A binder for this site on the ANTAR domain-containing protein had to cover exposed aromatic and aliphatic side chains while accommodating the charged groups among them. Burying a nonpolar surface is generally favorable, but burying a carboxylate without a polar partner is costly, and this largely helical patch placed the two side by side.

Target sequence: MVAVTLTCSDPAPSQLTAEAVTDLIWVHSRHEDRVEHIRTRVDLNCYRIAAAIIADTPDAATMNLRHVCERALQQAPALRGWCLALT

Starting design, a 75-residue minibinder: SLRTRRIFREFVSLVKKFIKNIEDKELAKQAKRELQLIVESFNGAEEVDLEGLKKALRHFLRRFGLSKYEDILDQ

Predicted structure:
């Protein structure tokens, strides 16, 4: 499992449930991303997304997860105002 | 593609019917709202393939007690 964090620096109009965020990440995943499982935890101004991704190394898996999340952030209206944290 | 979007609309139409089988009115209202988030995200997406959509809808169905309908996604 590898993980990324989405953050919002300004007050969001509303935070989504963990399951809704999970669904939005799935919508924007592709077969070549090799995502097997996604779990999301919601904290204040924070979505912590963990995923099982098939890749040669953990760093490659993390890069794939970041690509999926960047795609979702660019295209999902419900994620407007959120960004990937550097951690 | 046009085919993926057609299949998506068919799945959403069926899932809307399944939501009507949810007896808990508050749960059904929540399901309708979350399905709309999926629909809006798909409509705005440039490159969404069918497998990601199926995984999103399968996860949705399980969450709302509709897991008995998952087989429609195995088309």
């Amino acid at each position: 499992m590898v993980a990324v964090t989405l953050t919002c620096s300004d007050p969001a109009p509303s935070q989504l449930t963990a399951e809704a965020v999970t669904d939005l990440i799935w919508v924007h995943s592709r077969h070549e991303d090799r995502v097997e499982h996604i779990r999301t935890r919601v904290d204040l101004n924070c979505y912590r997304i963990a995923a099982a991704i098939i890749a040669d190394t953990p760093d490659a898996a993390t890069m794939n997860l970041r690509h999926v999340c960047e795609r979702a952030l660019q295209q999902a209206p419900a994620l407007r105002g959120w960004c990937l944290a550097l951690t | 593609s046009l085919r993926t979007r057609r299949i998506f609309r068919e799945f959403v139409s069926l899932v809307k019917k399944f939501i009507k089988n949810i007896e808990d009115k508050e749960l059904a209202k929540q399901a309708k709202r979350e399905l709309q988030l999926i629909v809006e995200s798909f409509n705005g997406a440039e490159e969404v393939d069918l497998e990601g959509l199926k995984k999103a809808l399968r996860h949705f169905l399980r969450r709302f007690g509709l897991s008995k309908y998952e087989d429609i996604l195995d088309q």

All structures and binding effects described here were inferred by computation, and none was observed experimentally. Each round compared one mutation with the working design, the best sequence up to that point.

In round 1, the binder took on R63Q in helix 3, and its predicted engagement with the target was severely impaired. The arginine had lain against target E19, forming a salt bridge with it and a hydrogen bond with target T17. Glutamine is shorter and neutral, which may have weakened this contact, but the variant could not be placed reliably on the target.

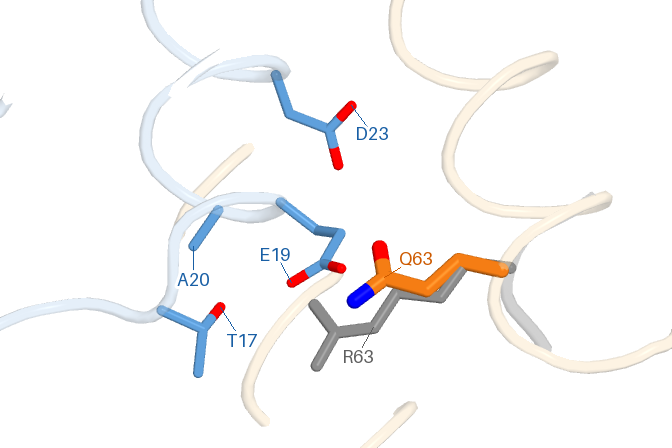
R63Q overlaid on the earlier pose near target T17, E19, A20 and D23, with the old side chain gray, the new one orange and target residues blue. Each close-up shows one of several predicted models, with close polar atoms joined by dashes; the text counts only contacts that most of the models share.

When L53F was introduced into helix 3 in round 2, predicted binding declined. The leucine had only grazed target W26, and the phenylalanine variant gave no dependable binding geometry. So marginal a contact did not explain the loss.

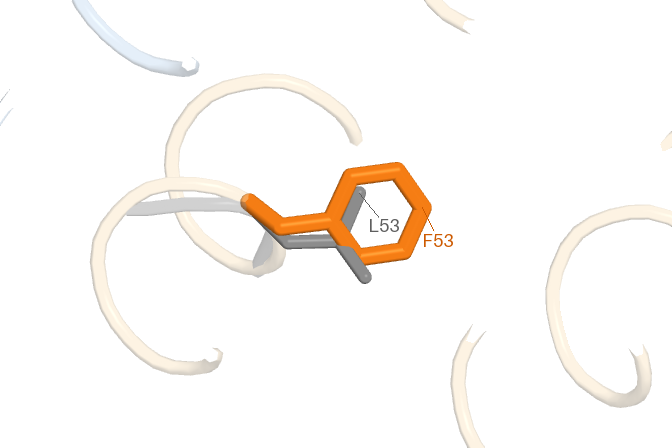
L53F, with no target residue close enough to be drawn.

Round 3 examined S41I in helix 2, which greatly diminished modelled binding. The serine had hydrogen-bonded to target H28 and rested against target A76. The variant's position was uncertain, but a branched hydrocarbon cannot replace a hydroxyl's hydrogen bond and may have been too bulky here.

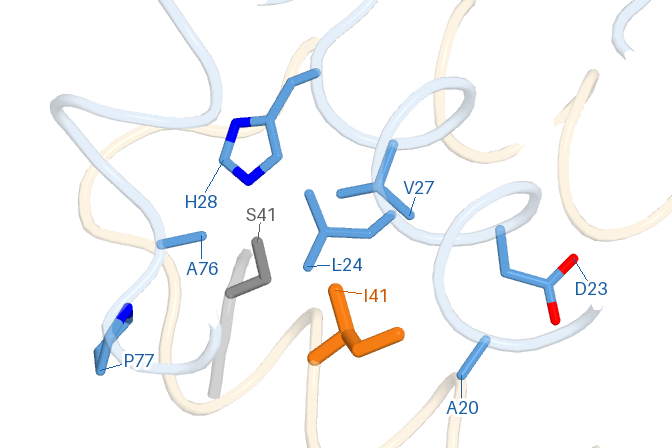
S41I among target residues including L24, V27, H28 and A76.

In round 4, the binder took on D49E in the loop between helices 2 and 3, and its predicted engagement was enhanced. The aspartate had contacted target R30 and hydrogen-bonded to the backbone of target H31. Glutamate kept these interactions and added packing and a hydrogen bond with the H31 side chain, probably through its longer reach, although it remained near the like-charged target E32. Elsewhere, binder E34 gained contact with target A20. D49E was carried forward into the working design.

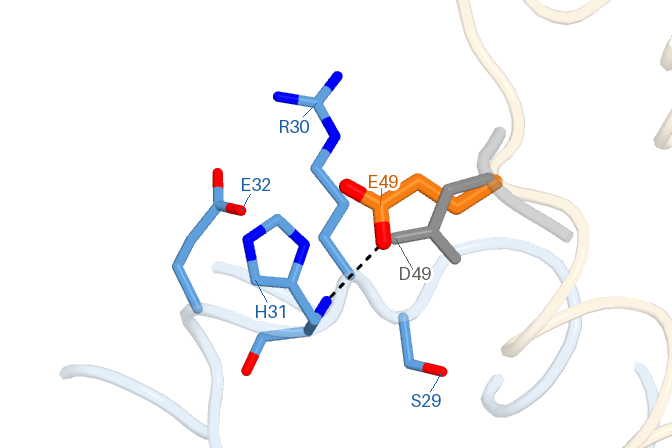
D49E beside target S29, R30, H31 and E32.

When L53N was introduced in round 5, predicted binding declined steeply, and no credible complex emerged. Since the leucine made little contact with target W26, yet both aromatic and polar replacements fared worse, it may have served mainly to support the binder's own fold.

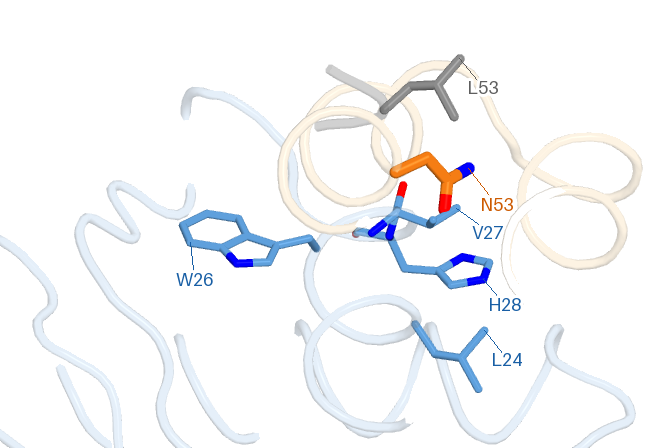
L53N overlaid on the earlier pose near target L24, W26, V27 and H28.

Round 6 examined E34I in helix 2, which left computed binding about the same. The glutamate had hydrogen-bonded to target T17 and touched A20, but sat near the negative charge of target D23. Isoleucine instead lay against target E19, A20 and D23. Binder I38 and H59 gained contacts with target V27 and W26, respectively, while binder E46 lost its backbone hydrogen bond to target Q75. Added packing and relief of repulsion apparently offset the lost hydrogen bonds, and E34 was retained.

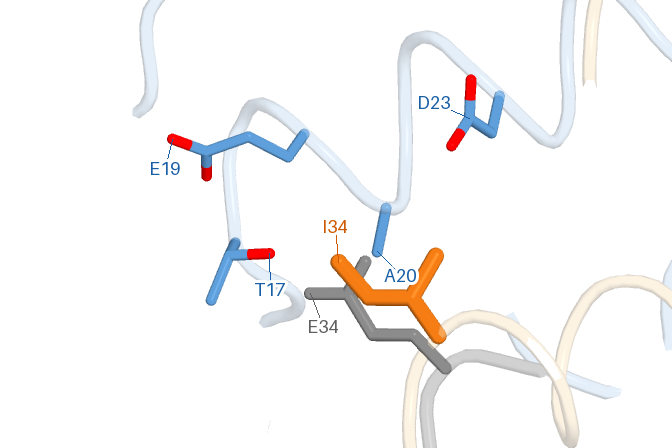
E34I beside target T17, E19, A20 and D23.

In round 7, the binder took on H59N in helix 3, and its predicted engagement was impaired. The histidine had fitted against target E19, T22 and D23 and hydrogen-bonded to D23, whereas asparagine merely brushed D23 and W26. Binder K55 also lost its hydrogen bond to the backbone of target V35, and binder A56 lost contact with target W26 and V27. The ring therefore seemed to help seat the whole helix.

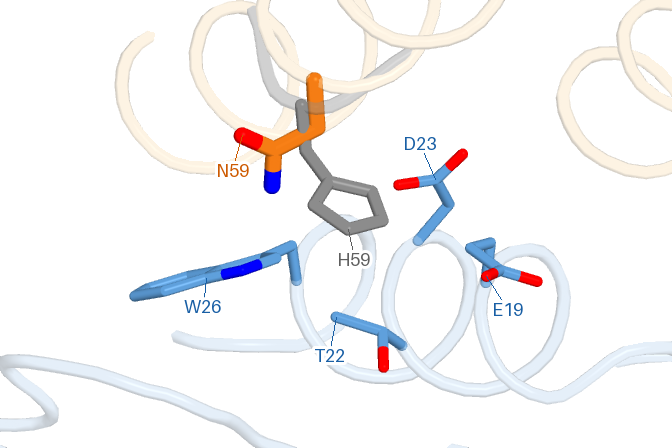
H59N beside target E19, T22, D23 and W26.

When G44Q was introduced at the end of helix 2 in round 8, modelled binding fell sharply. The glycine had made only glancing contact with target Q75, and the variant had no well-defined placement. Glycine may have permitted a backbone turn or close approach that glutamine could not, although the contacts did not establish this.

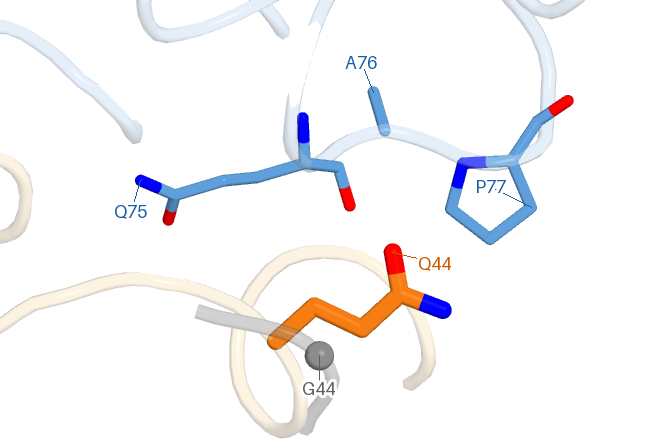
G44Q overlaid on the earlier pose near target Q75, A76 and P77.

Round 9 examined H59S, which greatly diminished predicted binding. Serine still hydrogen-bonded to target D23 but lacked the ring's packing against E19, T22 and D23, and binder A56 again parted from target W26 and V27. Together with H59N, this suggested that a small polar group could not substitute for the shape of histidine.

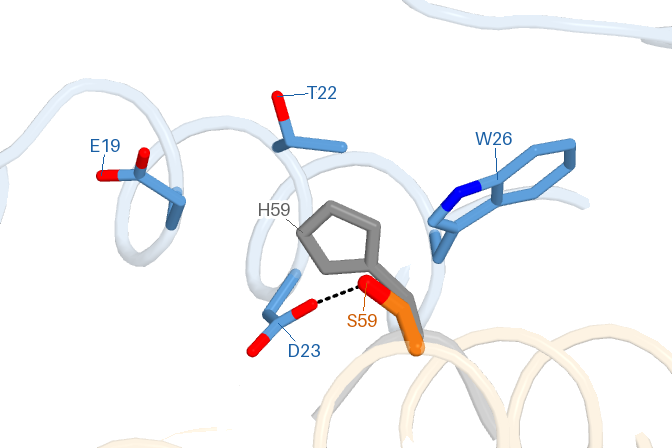
H59S beside target E19, T22, D23 and W26.

In round 10, the binder took on A56F in helix 3, and its expected engagement was severely impaired. The alanine methyl had nestled against target D23, W26 and V27. No trustworthy arrangement was found for the variant, plausibly because a phenyl ring needed more room than the opposing helices allowed.

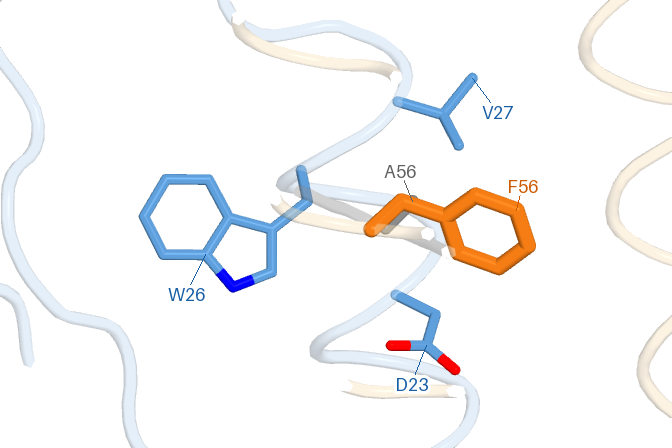
A56F beside target D23, W26 and V27.

When A56Q was introduced in round 11, predicted binding dropped steeply, leaving the binding mode unresolved. Glutamine is more flexible than phenylalanine, but it would still have brought extra volume, along with a polar amide, to the spot where alanine met target W26 and V27.

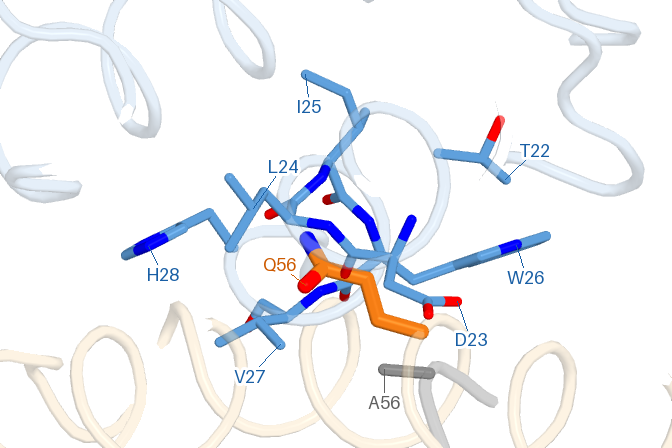
A56Q overlaid on the earlier pose along target T22 through H28.

Round 12 examined A56N, which also greatly diminished computed binding and gave no reliable complex. Even this shorter amide apparently could not take alanine's place against target D23, W26 and V27. All three replacements were larger than alanine, making crowding the simplest shared explanation.

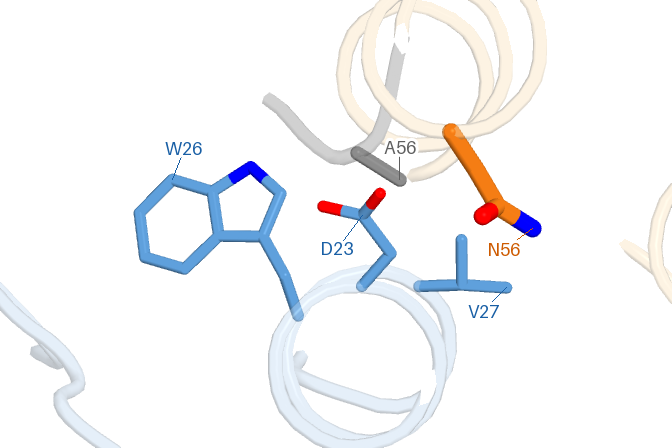
A56N beside target D23, W26 and V27.

In round 13, the binder took on E34Y, and its predicted engagement was strongly impaired. Tyrosine preserved the hydrogen bond to target T17 and the contact with A20, added packing against T17 and removed the repulsion from D23. However, although binder L53 gained contact with target V27, binder V48 lost it, and binder A56 separated from both W26 and V27. Unlike isoleucine, the large ring may have shifted the binder away from this nonpolar patch.

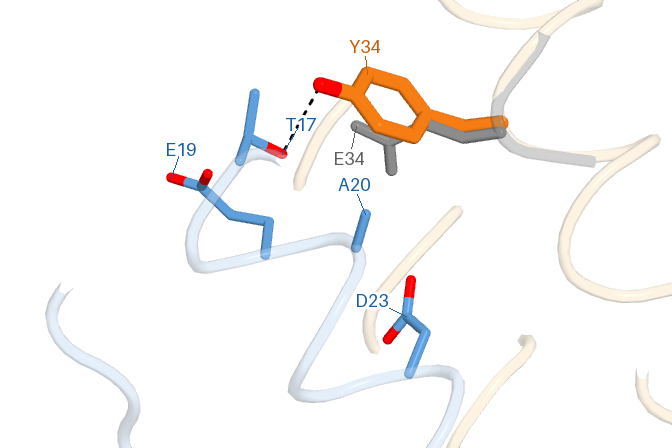
E34Y beside target T17, E19, A20 and D23.

When E40I was introduced into helix 2 in round 14, modelled binding declined. Isoleucine settled against target P77, which the glutamate had scarcely reached, but binder E49 lost its hydrogen bond to the side chain of target H31. The new nonpolar contact seemingly did not repay the cost of the change.

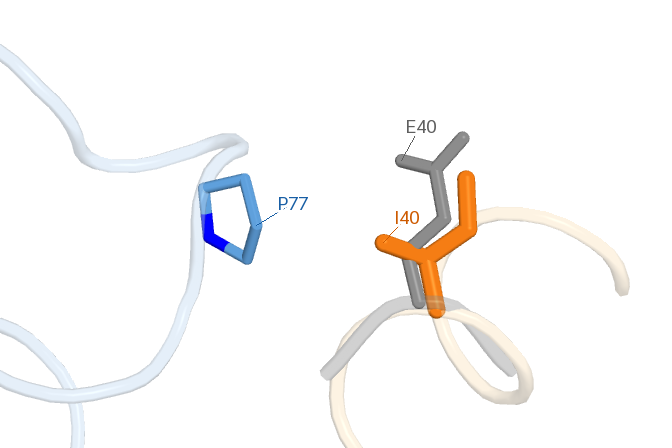
E40I beside target P77.

Round 15 examined R63H, which greatly enhanced predicted binding. Histidine stayed against target E19 without the arginine's salt bridge, so the contacts alone did not explain the gain. Given the poor result with glutamine, a compact ring may have suited this surface better than either flexible side chain. R63H joined D49E in the working design.

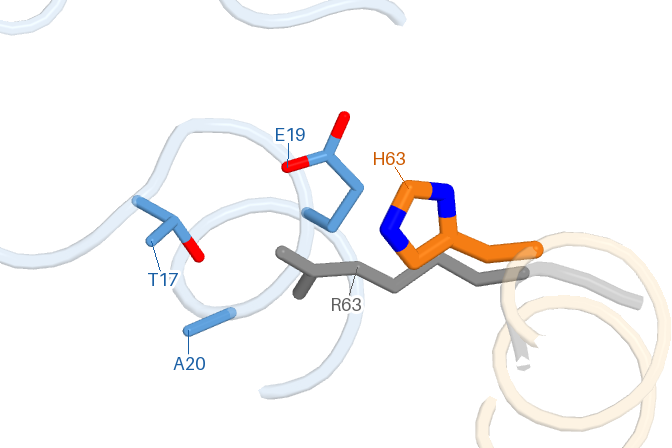
R63H beside target T17, E19 and A20.

In round 16, the binder took on K55R in helix 3, and its predicted engagement was essentially preserved. Both side chains lay along target W26 and hydrogen-bonded to the backbone of target V35, consistent with their shared aliphatic stem and cationic tip. K55 was retained.

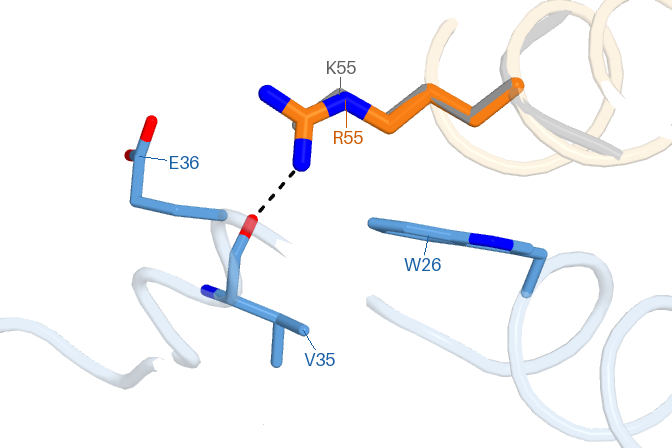
K55R beside target W26, V35 and E36.

The best design overall carried D49E and R63H. Its interface was modelled with confidence, and it was predicted to bind far better than the starting design.

Final design: SLRTRRIFREFVSLVKKFIKNIEDKELAKQAKRELQLIVESFNGAEEVELEGLKKALRHFLRHFGLSKYEDILDQ

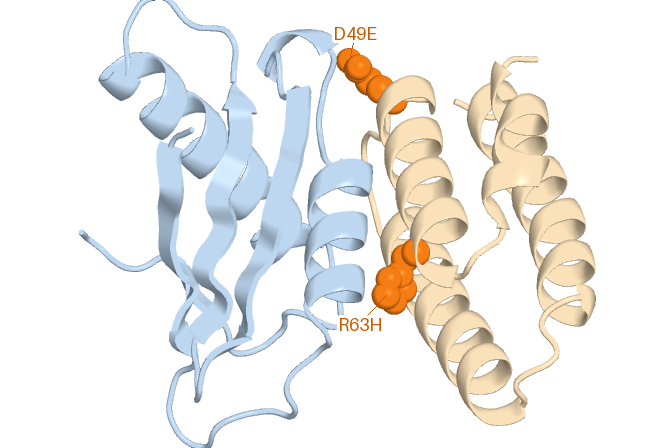
The final complex, with the target pale blue, the binder pale orange and the side chains changed by D49E and R63H as orange spheres.

The predictions favored a binder whose helix 3 lay close against the target helix. That fit rested on a small A56 against target D23, W26 and V27, the H59 ring packed against and hydrogen-bonded to target D23, histidine at position 63 beside target E19, and lysine or arginine at position 55 spanning target W26 and the V35 backbone. Outside that helix, they favored the small, polar S41 at target H28 and glutamate over aspartate at position 49, against target R30 and H31. Binder E40, G44 and L53 were best left unchanged despite their slight contacts, while position 34 accepted glutamate or isoleucine. The changes to avoid were added bulk at binder positions 41, 44 and 56, small polar replacements for H59, glutamine at 63 and tyrosine at 34.